Q: The target is an acetyltransferase from Clostridia, possibly a single domain of it: MVLTPPVYFDHGDRISFGKHFYANTDLTILDENYVTFGDNVFLAPHVSIYTAGHPIDKDVRNLELEYAKAVTIGDNVWIGGNVVINPGVTIGSDVVIDSGSVVVKDIPSHVVAGGNPCHVIRQITDKDKNNWHTQLKEYEDDIEK

The starting binder is an antibody Fv: VH: QVQLQESGPGLVAPSQSLSITCTVSGFSLTSHDVNWVRQPPGKGLEWLGMIKTDGDTAYNSALKSRLSISKDNSKSQVFLKMNSLHTDDTARYYCARTEELSLDYWGQGTTVTVSS VL: DIVLTQSPASLSASVGETVTITCRASGNINQFLAWYQQKQGKSPQLLVYYASKLADGVPSRFSGSGSGTQYSLKINSLQPDDFGSYYCQHGSEGITFGGGTKLEIK

Structure prediction before any mutation:
């Protein structure tokens, strides 16, 4: 597990990390409810994960009330810089979230997603796998020289 | 309210070109991709192509040499052009919006008949 | 390129029956499959996306299921308004439709 400072956890005891977790600088987690990461999750700088919110109604909100909903992130997820993940979101496995996204609803597995609000842009397919395995082979050949 | 509406020529002679306009409202062409789909009489749906939010296009490989899709974001219009028409290009032509890798809103379609 | 094979091509059923339409993909599509209903003379309408999620306003008697290469649309307690054609779809920058299933009243 790699956490690159600074890091802020509101409680810290409601966060579960999988194997090979990596976070770049300025990770913020408001864990009023549970935040669960799977294996091989990579966070770019300035990722914010919120499990708490306030009522939209101003009169109820002024009673200092909060709600808390868990956030779940699957395996093999890459989250871009300056991404905000809102309460109650589930992100699947094999997912890429583009930088600058605001994730307000669940994201299925095997996609690239992005935007505000965050939406599915495209599937991750065997074409992506073949492309990147070709590039890996070229890199490995180069460093052996 | 999301709406798409196609406007086309109705009747076109063989070997001529087809031009159809899709006018959209209730969303921006900078936020959603738009697709063209046709349906020959009594037959299934055939995807023709699409234009993405950034202006990139993709086409059905079988028809690519005859198709051109463009848009004007400020007018909320998407354009389909098909060259070298044949009688079997007779179909109802739809535009449809992409959401979540599916087509969530469709226009009512415009019928194009290719006949001499 | 993914090819979608729908079956059956046509189906006759009575009001109140339950029917199942299938769509087979030539390769794994990871639940990225949508279903459309097209009534006679009308535009297609989205019923199901991501294999099993109902589009807004679609009655719960419709359900989608499947994974990998095998997908199904189930219609419980058929209503008169359900008769028409059904299509499955995959892709977004290269869309493929199934050949369609015509659901007719018996």
């Amino acid at each position: 597990m790699v956490l690159t400072p600074p890091v802020y956890f509101d409680h810290g005891d409601r966060i579960s990390f999988g194997k090979h977790f990596y976070a770049n600088t300025d990770l913020t987690i408001l864990d009023e409810n549970y935040v669960t990461f799977g294996d091989n999750v990579f966070l770019a700088p300035h990722v914010s994960i919120y499990t708490a919110g306030h009522p939209i109604d101003k009169d109820v909100r002024n009673l200092e009330l909060e709600y808390a909903k868990a956030v779940t992130i699957g395996d093999n997820v890459w989250i871009g810089g300056n991404v905000v993940i809102n309460p109650g979101v589930t992100i699947g496995s094999d997912v890429v979230i583009d930088s600058g996204s605001v994730v307000v609803k669940d994201i299925p597995s095997h996609v690239v997603a992005g935007g505000n609000p965050c939406h599915v842009i495209r599937q991750i397919t065997d074409k992506d796998k073949n492309n990147w395995h070709t590039q890996l082979k070229e890199y490995e050949d180069d460093i052996e020289k | 309210q999301v709406q798409l509406q196609e406007s086309g020529p109705g009747l076109v002679a063989p070997s001529q070109s087809l031009s159809i306009t899709c006018t959209v409202s209730g969303f921006s062409l900078t936020s959603h991709d738009v697709n063209w789909v046709r349906q020959p009489p009594g037959k299934g749906l055939e995807w023709l192509g699409m234009i993405k939010t950034d202006g990139d296009t993709a086409y059905n490989s079988a028809l690519k040499s005859r198709l051109s899709i463009s848009k004007d974001n400020s007018k909320s219009q998407v354009f389909l052009k098909m060259n070298s028409l044949h009688t079997d290009d007779t179909a109802r032509y739809y535009c449809a919006r992409t959401e979540e890798l599916s087509l969530d809103y469709w226009g009512q379609g415009t019928t194009v008949t290719v006949s001499s | 390129d993914i090819v979608l094979t729908q079956s059956p091509a046509s189906l006759s059923a009575s009001v109140g029956e339950t029917v199942t339409i299938t769509c087979r993909a030539s390769g794994n599509i990871n639940q990225f499959l949508a279903w459309y209903q097209q009534k006679q003379g009308k535009s297609p309408q989205l019923l199901v996306y991501y294999a099993s999620k109902l589009a807004d306003g679609v009655p719960s008697r419709f359900s989608g299921s499947g994974s990998g290469t095998q997908y199904s649309l189930k219609i419980n307690s058929l209503q008169p308004d359900d008769f028409g054609s059904y299509y499955c779809q995959h892709g977004s920058e290269g869309i493929t439709f199934g050949g369609g299933t015509k659901l007719e009243i018996k």

How does it sit?

A: Structures and binding effects here are all computed, and nothing is measured. Binder residues carry VH or VL and are numbered sequentially along each chain; the rest are the target's. In CDR-H3, VH Glu99 forms a salt bridge with Lys105, and VH Leu101 rests on a strand at Val120, Arg122 and Gln123. VL Asn30 lies against His110, VL Phe32 against His110, Val111 and Gln123, and VL Tyr50 against Pro108.

Q: Are VH Glu100Gly and VL Tyr50Pro together likely to reinforce the interaction?

A: No, they likely undermine it. VH Glu100 grazes Val120 and VL Tyr50 covers Pro108, but the variant cannot be placed reliably. Losing an aromatic ring or altering backbone flexibility could each be responsible.

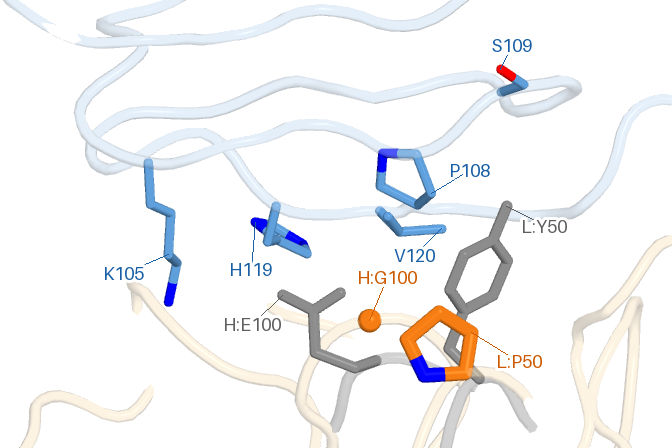
VH Glu100Gly and VL Tyr50Pro near Lys105, Pro108 and Val120, with old side chains gray, new ones orange and target residues blue. The close-ups each come from a single predicted structure, whose polar contacts are dashed; the discussion ignores those that don't recur across predictions.

Q: Would VH Glu99Tyr, VL Gln31Glu and VL Ser92Asp tighten or loosen the grip?

A: Neither, likely. VH Tyr99 gives up the Lys105 salt bridge, VL position 31 still makes no lasting contact, and VL Asp92 just reaches Arg122 and Gln123. The bridge may be dispensable, or its loss offset. The starting design remains the current lead.

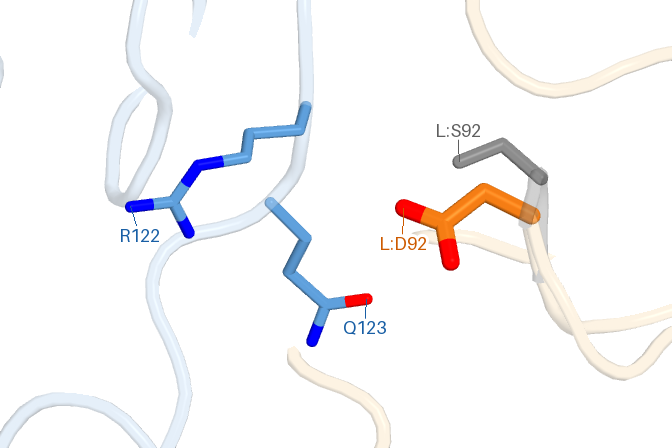
VL Ser92Asp beside Arg122 and Gln123.

Q: Is the variant with VH Glu99Tyr and VH Leu101Ile a tighter or looser binder?

A: Looser, by prediction, and its placement is uncertain. Since VH Tyr99 is tolerated in the previous combination, suspicion falls on isoleucine, which branches nearer the backbone and may fit the strand poorly.

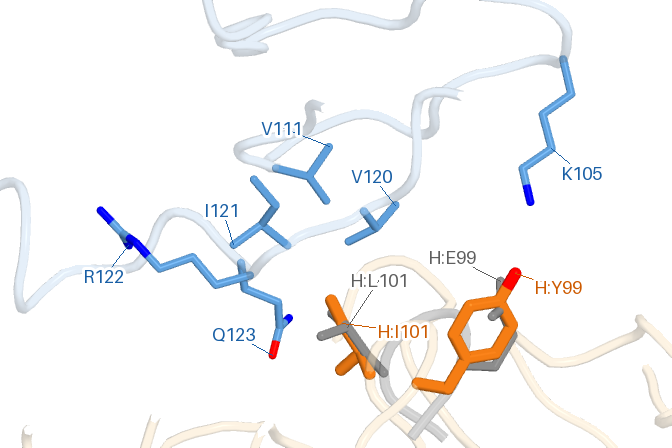
VH Leu101Ile and VH Glu99Tyr with Lys105, Val120, Arg122 and Gln123.

Q: Does VH Leu101Tyr alone bind more tightly than the current lead?

A: No, predicted binding is weaker, with no dependable binding position. The space leucine fills against Val120, Arg122 and Gln123 may not accommodate a long, rigid ring.

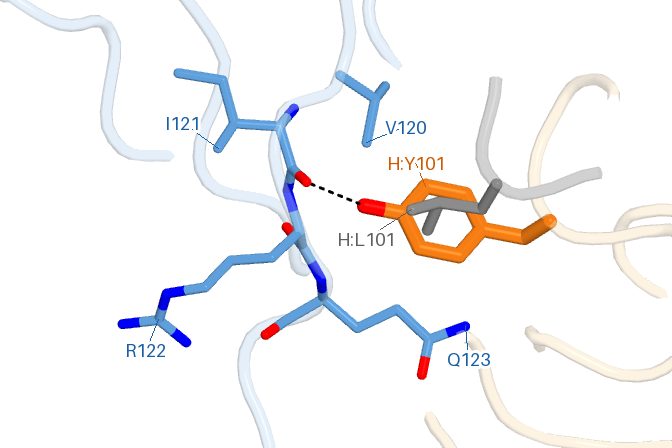
VH Leu101Tyr beside Val120, Arg122 and Gln123.

Q: What does VL Asn30Thr do to binding?

A: It is predicted to weaken it. In CDR-L1, asparagine lies against His110, and a shorter, branched threonine may not reproduce that fit. The modelled complex is too uncertain to tell.

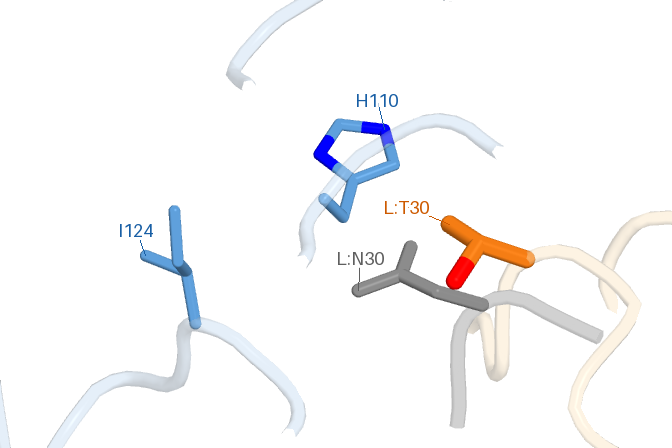
VL Asn30Thr near His110 and Ile124.

Q: Is the binder worse after VH Glu99Phe, VL Asn30Tyr and VL Ser92Asp?

A: Yes, it is expected to bind worse, and no clear arrangement emerges. Aromatic rings replace the polar partners of both Lys105 and His110, so neither swap can be singled out.

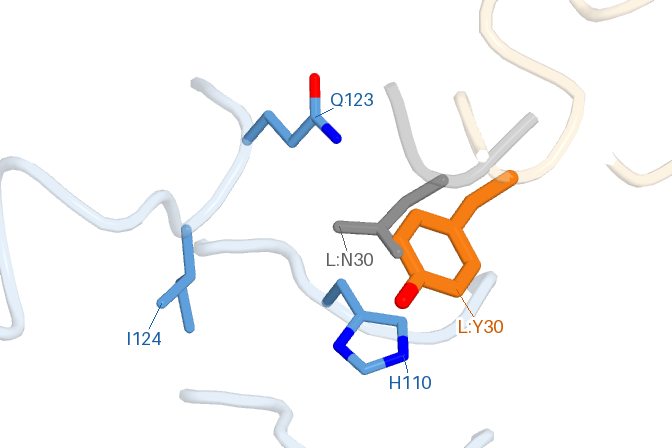
VL Asn30Tyr near His110, Gln123 and Ile124.

Q: Are VH Glu99Gln and VH Leu101Gln likely to reinforce the interaction?

A: No, they likely undermine it, leaving the docking unresolved. One removes the charge facing Lys105, and the other puts a polar amide where leucine meets Val120. Either could matter.

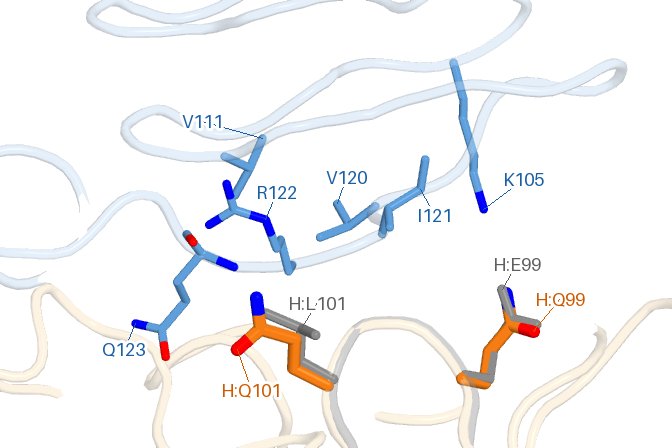
VH Leu101Gln and VH Glu99Gln, overlaid on the earlier design's pose, with Lys105, Val120 and Arg122.

Q: Would VH Glu100Ser tighten or loosen the grip?

A: Likely loosen it, with no trustworthy placement. Glutamate only grazes Val120, yet both variants that shorten it fare worse, so length may matter here. The starting design is still the current lead.

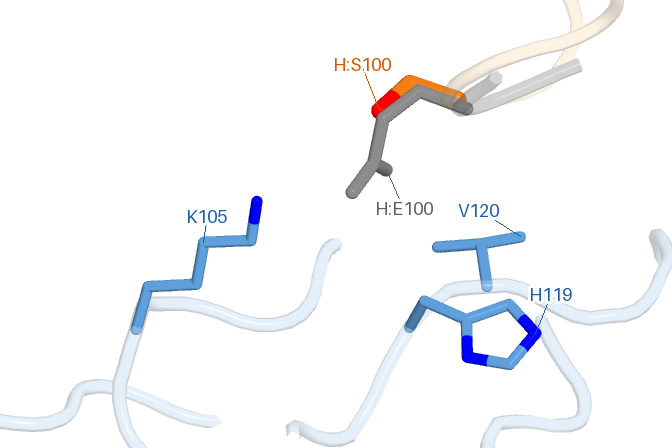
VH Glu100Ser near Lys105, His119 and Val120.

Q: Is the variant with VH Lys52Leu and VH Glu100Met tighter or looser?

A: Tighter, by prediction, and it becomes the current lead. In CDR-H2, VH Leu52 brushes Ile121, where lysine has no steady partner. VH Met100 trades the glancing Val120 contact for a seat against Pro108. Both swaps replace charges with nonpolar chains beside nonpolar target residues, which plausibly helps, though their shares cannot be separated.

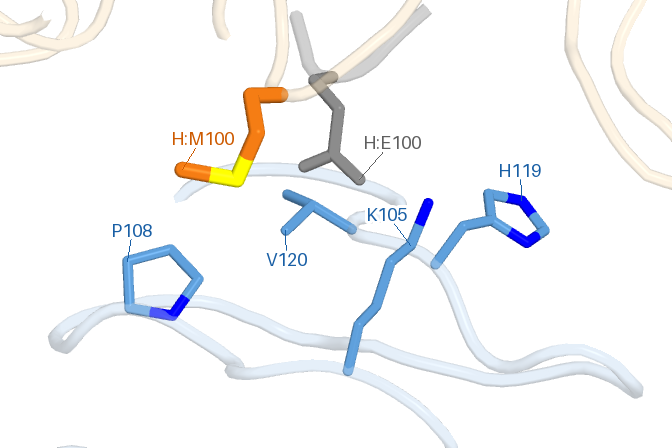
VH Glu100Met with Lys105, Pro108 and Val120.

Q: Does adding VH His32Ser make it bind more tightly?

A: Yes, predicted binding is tighter, and the swap is carried forward. Neither side chain at this CDR-H1 position holds a contact with the target, so contacts do not explain the gain.

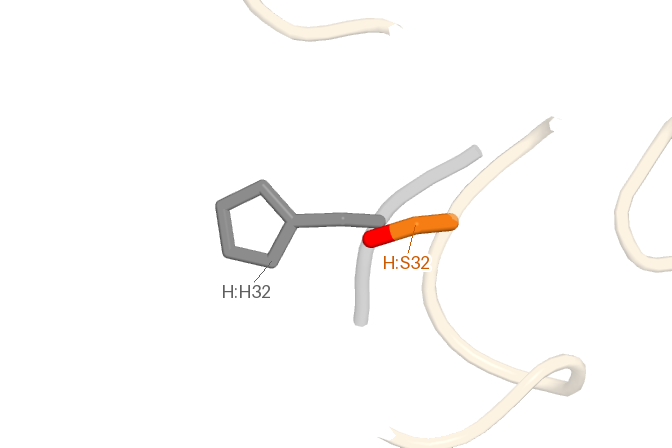
VH His32Ser, with no target residue close enough to draw.

Q: What does VH Ser31Asn do to binding?

A: Nothing notable; predicted binding holds steady. Serine skims His119, and asparagine extends to Asn116 and Pro117 as well, but every touch is light. The current lead stays.

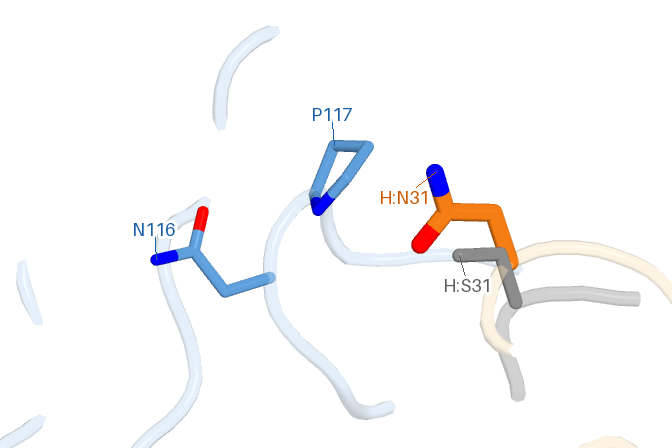
VH Ser31Asn near Asn116 and Pro117.

Q: Is the binder worse after VL Ile29Val, VL Phe32Trp and VL Ser92Arg?

A: Yes, far worse by prediction, with no credible docking. In the current lead, all three positions border Gln123, and VL Phe32 also sits against Pro108 and Val111. Tryptophan could crowd that patch and arginine could repel Arg122, but no swap is isolated.

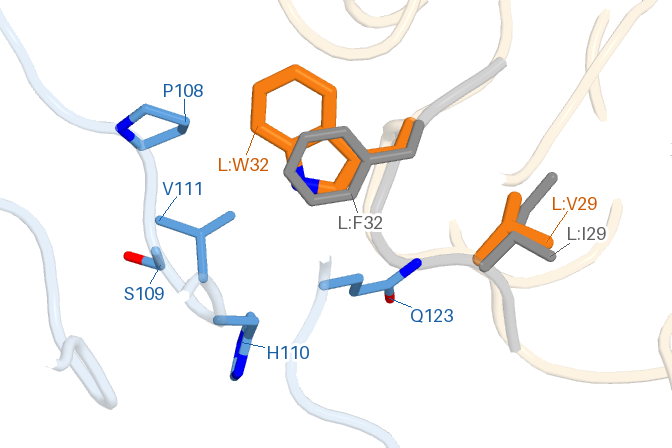
VL Phe32Trp and VL Ile29Val, overlaid on the earlier design's pose, with Pro108, Val111 and Gln123.

Q: Are VH Ser31Asn, VH Asp33Leu and VH Thr53Asp likely to reinforce the interaction?

A: Yes, the predicted gain is large, and this variant becomes the current lead. VH Asn31 now hydrogen-bonds to the backbone of Asn116 and Pro117 and leans on His119. VH Leu33 settles on Ile121, where aspartate has no stable contact. VH Asp53 turns threonine's faint touch on His119 into a hydrogen bond. In CDR-L3, VL Gly91 and VL Ser92 also gain backbone hydrogen bonds to Gln123. Since VH Ser31Asn alone changes little, it apparently needs one or both companions to seat it.

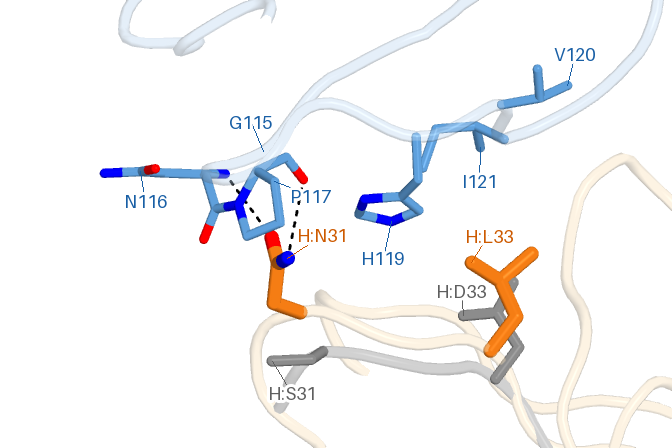
VH Ser31Asn and VH Asp33Leu with Asn116, Pro117, His119 and Ile121.

Q: Would VH Leu33Phe tighten or loosen the grip?

A: Loosen it greatly, by prediction. The ring touches His119 as well as Ile121, but hydrogen bonds disappear from VH Asn31 to Pro117 and from VL Asn30 and VL Gly91 to Gln123. The extra bulk probably shifts the whole Fv, so leucine stays.

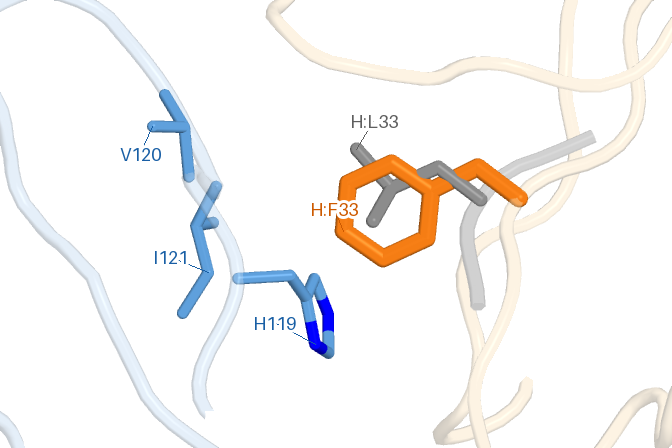
VH Leu33Phe beside His119, Val120 and Ile121.

Q: Which design is best overall?

A: The one with VH Ser31Asn, His32Ser, Asp33Leu, Lys52Leu, Thr53Asp and Glu100Met, and an unchanged VL. It has a confidently modelled interface and is predicted to bind far better than the start: VH: QVQLQESGPGLVAPSQSLSITCTVSGFSLTNSLVNWVRQPPGKGLEWLGMILDDGDTAYNSALKSRLSISKDNSKSQVFLKMNSLHTDDTARYYCARTEMLSLDYWGQGTTVTVSS VL: DIVLTQSPASLSASVGETVTITCRASGNINQFLAWYQQKQGKSPQLLVYYASKLADGVPSRFSGSGSGTQYSLKINSLQPDDFGSYYCQHGSEGITFGGGTKLEIK

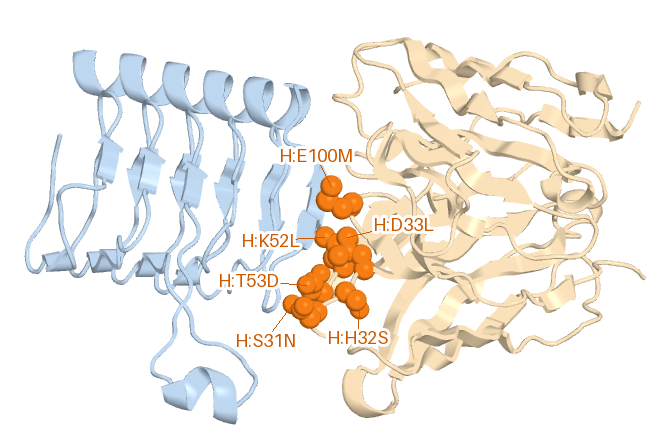
The whole final complex, with the target pale blue, the binder pale orange and side chains that differ from the start as orange spheres.

Q: What does this target want from a binder?

A: The predictions favor nonpolar side chains of moderate size on its hydrophobic spots: VH Leu33 on Ile121, VH Leu101 on Val120 and VH Met100 on Pro108, with the rings of VL Phe32 and VL Tyr50 alongside.

Around these they favor polar partners: VH Asn31 for the Asn116 and Pro117 backbone, VH Asp53 for His119, and VL Asn30, VL His90 and the CDR-L3 backbone for Gln123. VH Glu99 and VL Glu93 pair with Lys105 and Arg122, although the former may be replaceable and the latter lies near the like-charged Asp128. Serine is preferred to histidine at VH 32, for unclear reasons.

They disfavor aromatic bulk at VH 33 and VH 101, very short side chains at VH 100, and threonine at VL 30.